# Minibinder design against the organic hydroperoxide resistance regulator

The target was the organic hydroperoxide resistance transcriptional regulator, and the binder was an 88-residue helical protein.

Target sequence: MEERVHLMDELNETLVEFFDRFTSWESSVVESENMKISDAHAIEILGHYGRMNMKELAGRLGITTGTTTVAVDRLERKGFARRVRAEHDRRSYIIELTEEGTLAYEEHHRHHLNLASEIASILGEEDTQAFISILQKINEHI

Starting binder: LSEAQRAELRNLLRFFDFMLRNLRRQIRRIVEEAAEEAAESGDDDSGFGGLTDDDLNEIQFLVERTLHLQSRLLNAYIRRVRAEEAAQ

The predicted pose of the binder on its target:
């Protein structure tokens, strides 16, 4: 009983420390790219999943369509994204990365792969595989 | 709720407190960077200390995302409680 309380406190403290370090890393990456965190997340979603409508993008970002619209307007001003009319419904728009946006996605993704490589180097092959499995289980349930 | 379920809820609420502290830290950084940029360009007497519409939108994004994540975590807890009650 006392051991379980200590284990949960240790888990919480470790998670908080990791989260702090990860968010600091993420902030420095997007600052070096002259982007906001929302820009980087939108570019990452569009690059990974491909083009989509505003409602789909907002849902994947976990925010409202209103907030998403302003972020997309900003990406268009920066030349990273554009709206195109859907083929089957000319009244709706599909959002896609431009060539410049695709390059920004690739650069941002490379920073993530560099971090993943550093983590894998610290853990070693076996612990990396276990870590992936643990993270997948957590993500599936939250 | 069982004792274990109550302990899990208390831990979840502790994590929500941490998420709100992190959100406050992120917002403070945006405000501080806007103030630094305003000071460098000499337009430091704006009503919002140099915050742009893009800065305000970023704050809105961070708030909305934080609440969304908290909702997902709470829903996961509720699903676990329901599954445990159904198993007895």
């Amino acid at each position: 009983m006392e051991e379980r309380v200590h284990l949960m406190d240790e888990l919480n403290e470790t998670l908080v420390e990791f989260f702090d370090r990860f968010t600091s890393w993420e902030s420095s990456v997007v600052e070096s790219e002259n982007m906001k965190i929302s820009d980087a997340h939108a570019i990452e979603i569009l690059g990974h999943y491909g083009r989509m409508n505003m409602k789909e993008l907002a849902g994947r970002l976990g925010i409202t369509t209103g907030t998403t619209t302003v972020a997309v307007d900003r990406l268009e001003r920066k030349g990273f994204a554009r709206r195109v009319r859907a083929e089957h419904d000319r009244r709706s728009y599909i959002i896609e990365l431009t060539e410049e946006g695709t390059l920004a996605y690739e650069e941002h993704h490379r920073h993530h792969l560099n971090l993943a490589s550093e983590i894998a180097s610290i853990l070693g092959e076996e612990d990396t595989q276990a870590f992936i499995s643990i993270l997948q289980k957590i993500n599936e349930h939250i | 709720l069982s004792e274990a379920q109550r302990a899990e809820l208390r831990n979840l609420l502790r994590f929500f407190d941490f998420m709100l502290r992190n959100l406050r830290r992120q917002i403070r950084r945006i405000v501080e960077e806007a103030a630094e940029e305003a000071a460098e360009s000499g337009d430091d007497d704006s009503g919002f200390g140099g915050l742009t519409d893009d800065d305000l939108n970023e704050i809105q994004f961070l708030v909305e995302r934080t609440l969304h994540l908290q909702s997902r975590l709470l829903n996961a807890y509720i699903r676990r409680v329901r599954a445990e009650e159904a198993a007895q």

The site was largely helical. The binder's first helix lay along the target's N-terminal helix, around Val16, Phe19 and Asp20. Its second helix crossed target residues Lys36 to His41 and Gly62 to Arg77, and reached the C-terminal Ile142. All structures and binding changes here were computed by a prediction model, not measured.

## 1. Position 15

This variant put tyrosine in place of binder Phe15, which only grazed target Asn12. It underperformed the starting design in silico and was dropped. The tyrosine packed against target Phe19, but binder Asp54 and Arg79 lost contacts elsewhere. The added hydroxyl may have suited this nonpolar patch poorly.

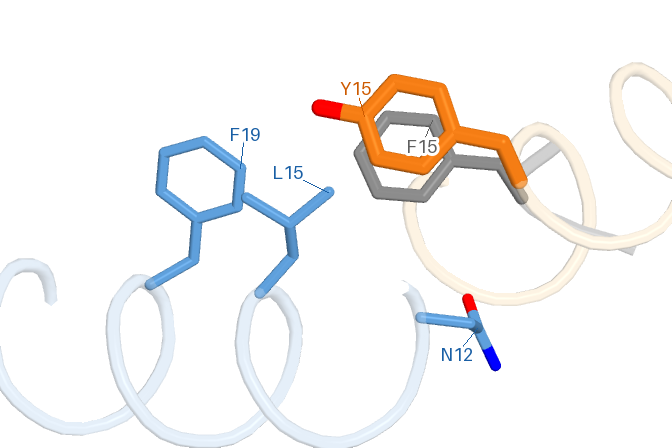
Tyrosine in place of Phe15 near target Asn12, Leu15 and Phe19, with the old side chain gray, the new one orange and target residues blue. In every panel, a dashed line is a polar contact in that particular model; the discussion ignores those that don't recur across predictions.

## 2. Positions 61, 64 and 65

Tyrosine went in place of binder Phe61, aspartate in place of Glu64 and leucine in place of Arg65. Phe61 had packed against target Ile37, Ser38, His41 and Ile63, while Arg65 lay against His41. Glu64 had touched target Ile63 and hydrogen-bonded to Thr64 and Thr67.

Predicted binding was essentially unchanged, and the starting design stayed. Tyr61 hydrogen-bonded to target His41, Leu65 met Ile63, and Asp64 kept the glutamate's contacts. Retaining a ring and a carboxylate probably preserved the main interactions.

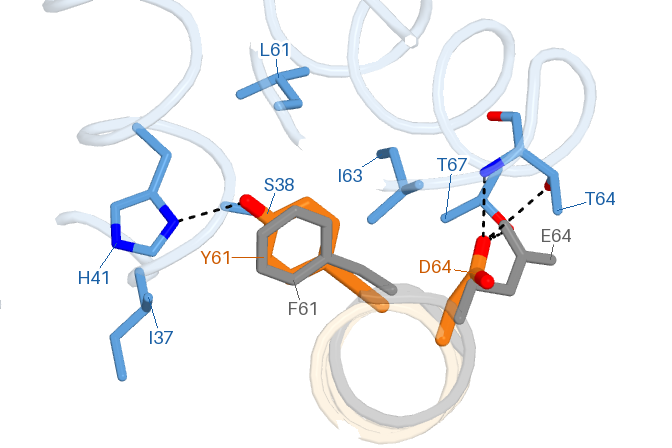
Tyrosine in place of Phe61 and aspartate in place of Glu64, with target His41, Ile63, Thr64 and Thr67.

## 3. Positions 29, 54 and 60

The swaps were leucine in place of binder Arg29, glutamate in place of Asp54 and leucine in place of Gln60. Arg29 had formed a salt bridge with target Glu31, Asp54 had bridged to Arg74 and Arg77, and Gln60 had hydrogen-bonded to Thr67.

Together they were predicted to destabilize the complex and were discarded. Glu54 kept only the Arg77 bridge, and the leucines made little or no contact. The lost polar pairings may have added up.

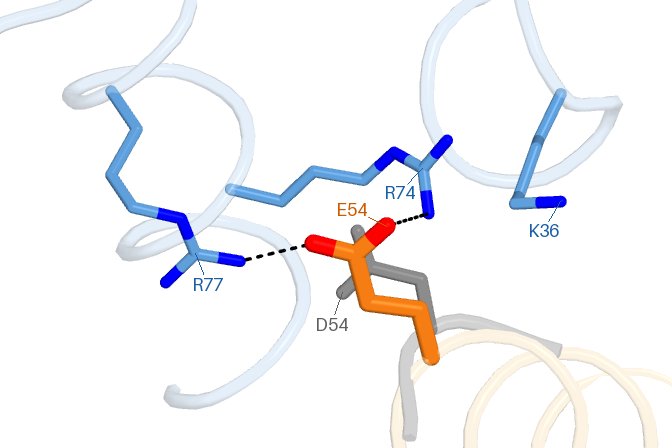
Glutamate in place of Asp54, with target Lys36, Arg74 and Arg77.

## 4. Position 7

Valine went in place of binder Ala7, which had no steady target contact. The variant outperformed the start in silico and became the working design. Val7 made no steady contact either, although distant binder Gln60 now packed against target Thr67. The contacts offered no clear explanation.

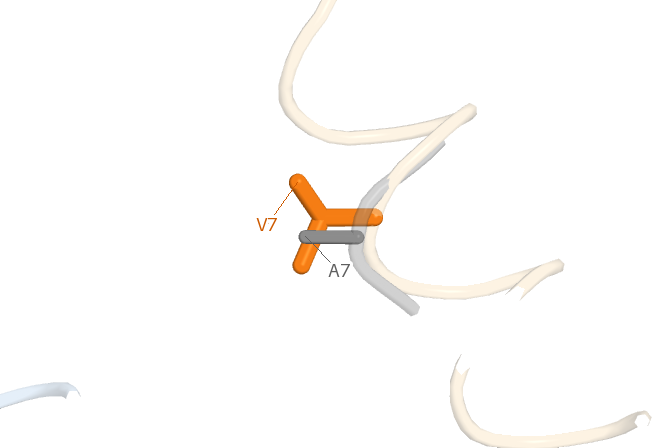
Valine in place of Ala7, with no target residue near enough to draw.

## 5. Positions 18, 72 and 73

This variant had tyrosine in place of binder Phe18, histidine in place of Arg72 and phenylalanine in place of Leu73. Phe18 had rested on target Val16 and Phe19. Arg72 had hydrogen-bonded to the backbone of target Ile142, and Leu73 had packed against that residue.

It underperformed the working design in silico and was set aside. The new residues kept those contacts, and Tyr18 added a hydrogen bond to the backbone of target Asp20. However, binder Asn57 lost its bonds to target Thr67 and Arg74, suggesting a small shift of the second helix.

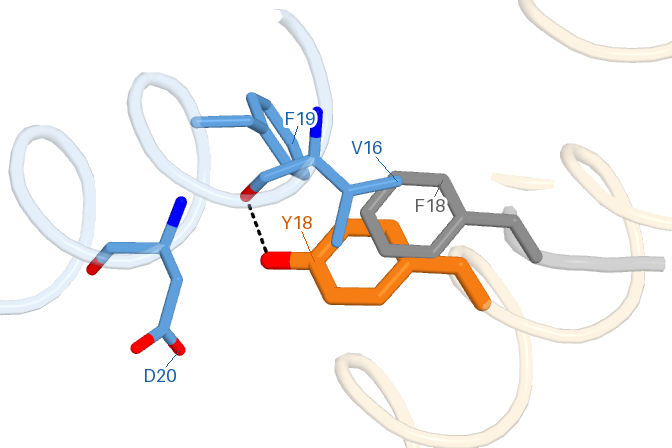
Tyrosine in place of Phe18, with target Val16, Phe19 and Asp20.

## 6. Positions 58, 60 and 64

Lysine went in place of binder Glu58, tyrosine in place of Gln60 and alanine in place of Glu64. Glu58 had packed against target Lys36 and hydrogen-bonded to Ser38 and the backbone of Ile37 and Ser38. Gln60 had bonded to target Thr67, and Glu64 to Thr64 and Thr67.

The combination was predicted to destabilize the complex severely and was dropped. The binder could not be placed with confidence, so its new contacts were unknown. Removing two hydrogen-bonding carboxylates and putting a positive charge near target Lys36 were plausible causes.

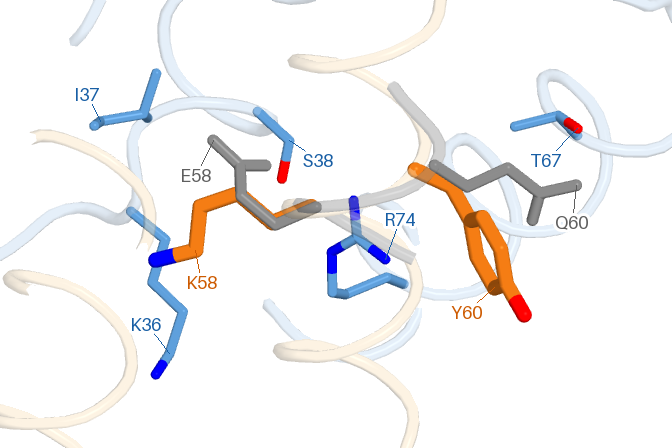
Lysine in place of Glu58 and tyrosine in place of Gln60, with target Lys36, Ile37, Ser38 and Thr67.

## 7. Position 26

The swap was threonine in place of binder Gln26, which just brushed target Ile37. It underperformed in silico and was not kept. Thr26 had no steady contact, and binder Asp54, Asn57 and Gln60 each lost an interaction. Threonine favors helices less than glutamine does, so it may have disturbed the binder's shape.

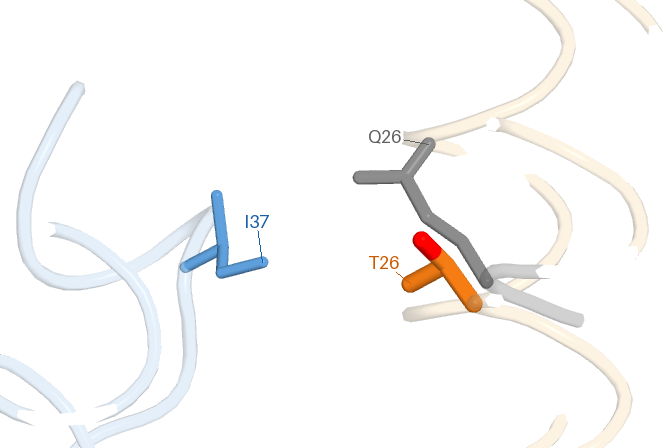
Threonine in place of Gln26, with target Ile37.

## 8. Position 4

Leucine went in place of binder Ala4, which had no regular contact with the target. This was predicted to stabilize the complex, and it joined Val7 in the working design. Leu4 packed against target Arg4, while binder Glu3 and Val7 now met target Met1 and Val5. The longer nonpolar side chain probably extended the packing between the two N-terminal helices.

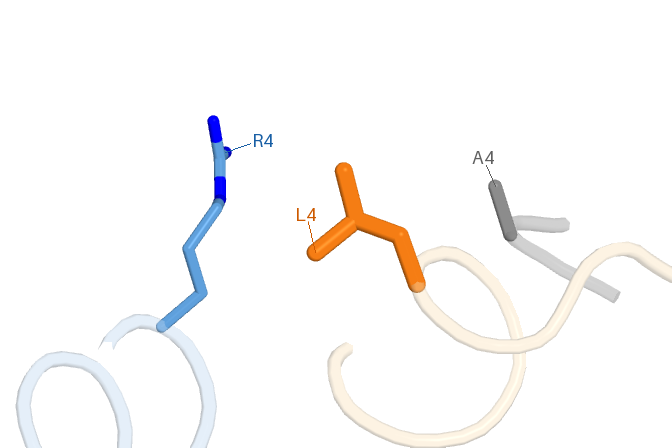
Leucine in place of Ala4, with target Arg4.

## 9. Positions 18, 68 and 73

This variant carried leucine in place of binder Phe18, asparagine in place of His68 and tyrosine in place of Leu73. The old residues had packed, respectively, against target Val16, Phe19 and Asp20, against Gly62, and against Ile142.

It underperformed by a wide margin in silico and was discarded. Asn68 and Tyr73 kept their partners, but Leu18 reached only Val16, and binder Asn57 lost its hydrogen bonds. Losing the broad ring at 18 may have mattered, though that swap was not tested alone.

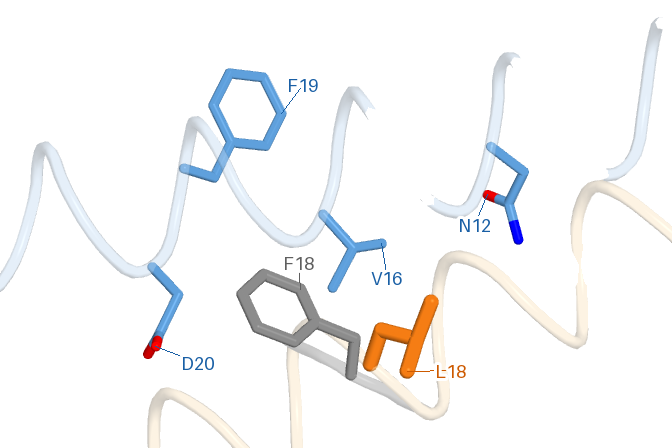
Leucine in place of Phe18, with target Val16, Phe19 and Asp20.

## 10. Position 40

Alanine went in place of binder Glu40, which had no steady target contact. The variant performed about as well as the working design in silico and was not adopted. Ala40 also stayed clear of the target, which probably explained the indifference.

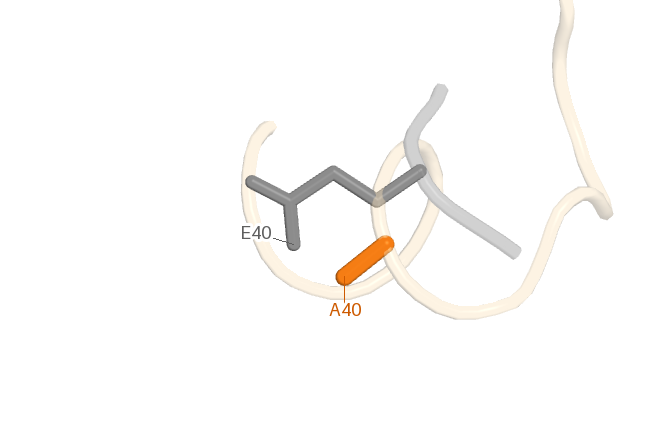
Alanine in place of Glu40, with no target residue near enough to draw.

## 11. Position 65

The swap was proline in place of binder Arg65, which by then only skimmed target His41, Leu61, Gly62 and Ile63. Strong destabilization was predicted, and it was dropped. Pro65 packed against target Ile63, but binder Phe61 lost target Ile37 and His41, and binder His68 lost Gly62. Proline cannot donate a backbone hydrogen bond and likely distorted the helix.

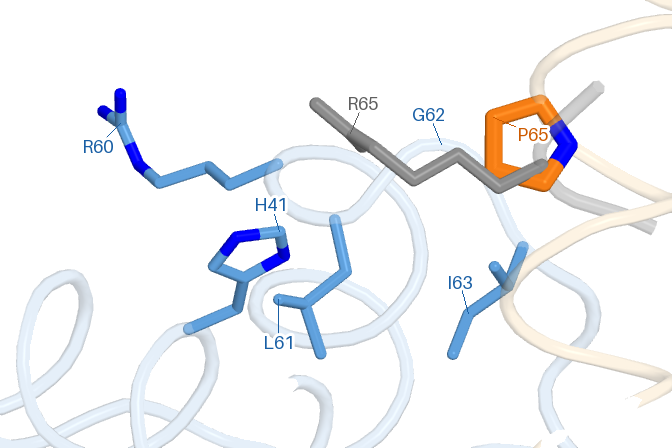
Proline in place of Arg65, with target His41, Leu61, Gly62 and Ile63.

## 12. Position 65

Serine went in place of the same lightly engaged binder Arg65. Predicted binding hardly moved, and the working design stayed. Ser65 grazed target Leu61, Gly62 and Ile63. Neither arginine's charge nor its length seemed to contribute much.

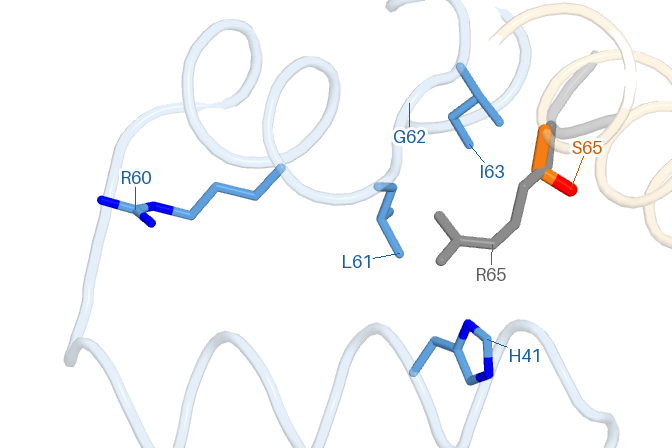
Serine in place of Arg65, with target His41, Leu61, Gly62 and Ile63.

## 13. Position 3

This variant put valine in place of binder Glu3, which packed against target Met1. It was about level with the working design in silico and was not kept. Val3 had no steady contact, suggesting that the glutamate's touch at the target's tip counted for little.

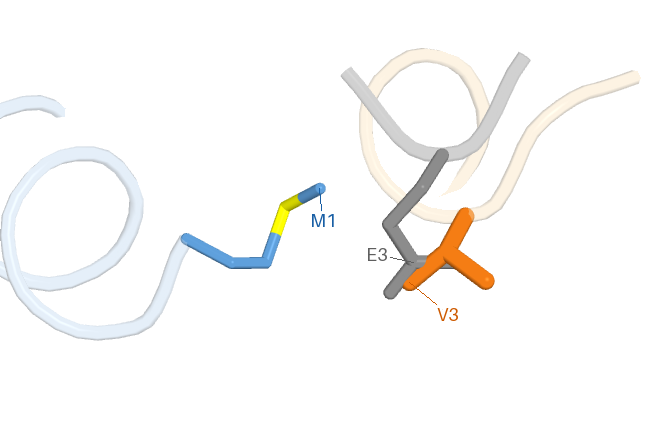
Valine in place of Glu3, with target Met1.

## 14. Positions 14, 18 and 64

Asparagine went in place of binder Arg14, methionine in place of Phe18 and tyrosine in place of Glu64. Arg14 had formed a salt bridge with target Asp9, Phe18 had covered Val16, Phe19 and Asp20, and Glu64 had bonded to Thr64 and Thr67.

The variant underperformed drastically in silico and was discarded. No reliable binding arrangement emerged. Both helices had probably lost support, but no single swap could be blamed.

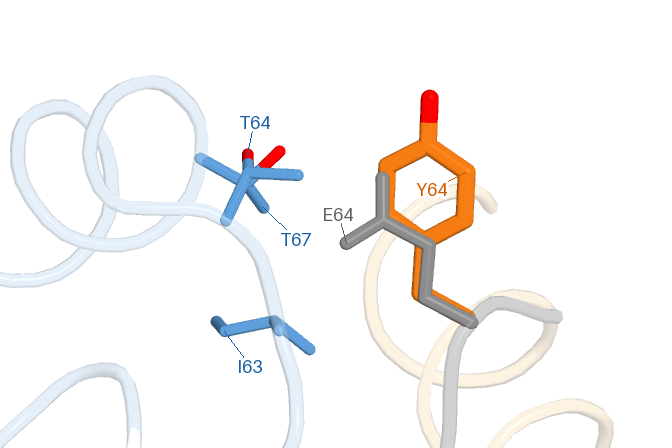
Tyrosine in place of Glu64, with target Ile63, Thr64 and Thr67.

## 15. Position 68

The swap was arginine in place of binder His68, which lay against target Gly62. It was predicted to destabilize the complex and was dropped. Arg68 still touched Gly62, but binder Phe61 lost target His41 and binder Ala76 lost Ile142. The compact ring may have fitted this glycine-containing loop better than a long charged chain.

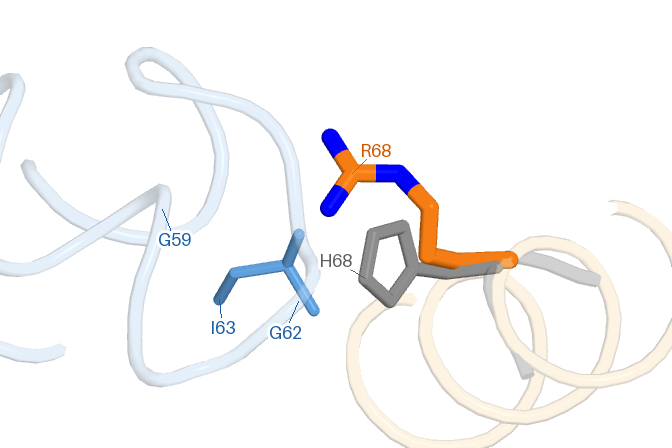
Arginine in place of His68, with target Gly59, Gly62 and Ile63.

## 16. Positions 3, 14 and 65

Tyrosine went in place of binder Glu3, lysine in place of Arg14 and phenylalanine in place of Arg65. Glu3 had touched target Met1, Arg14 had bridged to Asp9, and Arg65 had skimmed His41 and the loop around Gly62.

The variant outperformed the working design in silico and replaced it. Tyr3 packed against target Met1 and Phe65 against His41, while Lys14 gave up the salt bridge. Aromatic packing may have outweighed that loss, though the swaps' separate effects were unresolved.

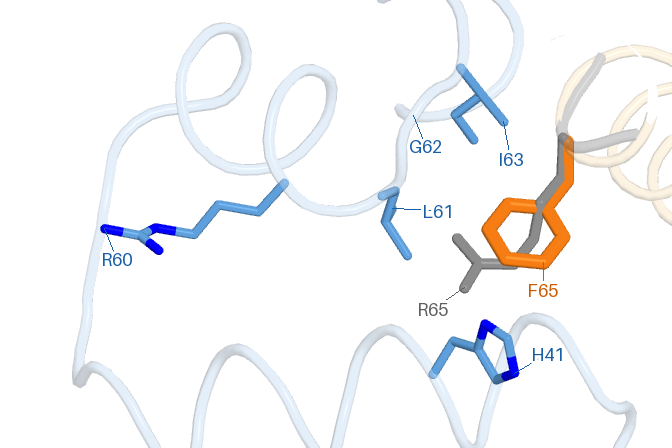
Phenylalanine in place of Arg65, with target His41, Leu61, Gly62 and Ile63.

## The final design

The best design carried Tyr3, Leu4, Val7, Lys14 and Phe65. It far outperformed the start in silico, with a confidently predicted interface.

Final binder: LSYLQRVELRNLLKFFDFMLRNLRRQIRRIVEEAAEEAAESGDDDSGFGGLTDDDLNEIQFLVEFTLHLQSRLLNAYIRRVRAEEAAQ

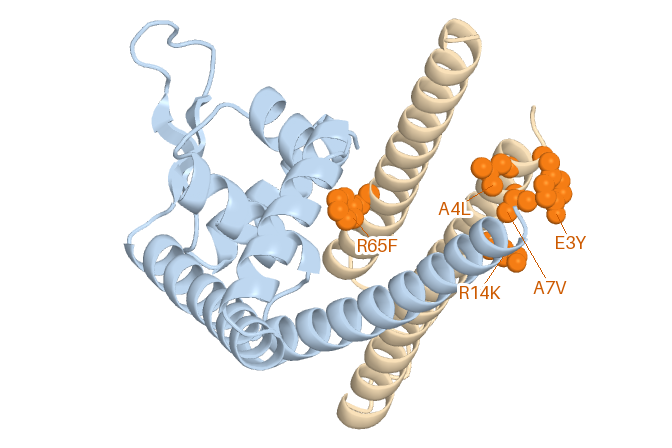
The final complex, with the target pale blue, the binder pale orange and the changed side chains as orange spheres.

## What the target wants

The predictions favored nonpolar packing along the target's N-terminal helix. Binder Leu4 and Val7, each beneficial as a single swap, ended up against target Arg4, Val5 and Met8. Phenylalanine was favored over tyrosine at binder position 15. Every variant replacing Phe18 underperformed, though always with other swaps present.

On the second helix, the predictions favored keeping an aromatic ring at 61 near target His41 and Ile63, and histidine at 68 against Gly62. Around these, binder Asp54 and Asn57 engaged target Arg74, Glu58 bonded to Ser38, and an acidic residue at 64 bonded to Thr64 and Thr67. Position 65 tolerated serine and held phenylalanine in the best design, while the salt bridge from 14 appeared dispensable.

The predictions argued against proline at 65, threonine at 26, arginine at 68, and combinations that stripped the second helix of its carboxylates and hydrogen bonds.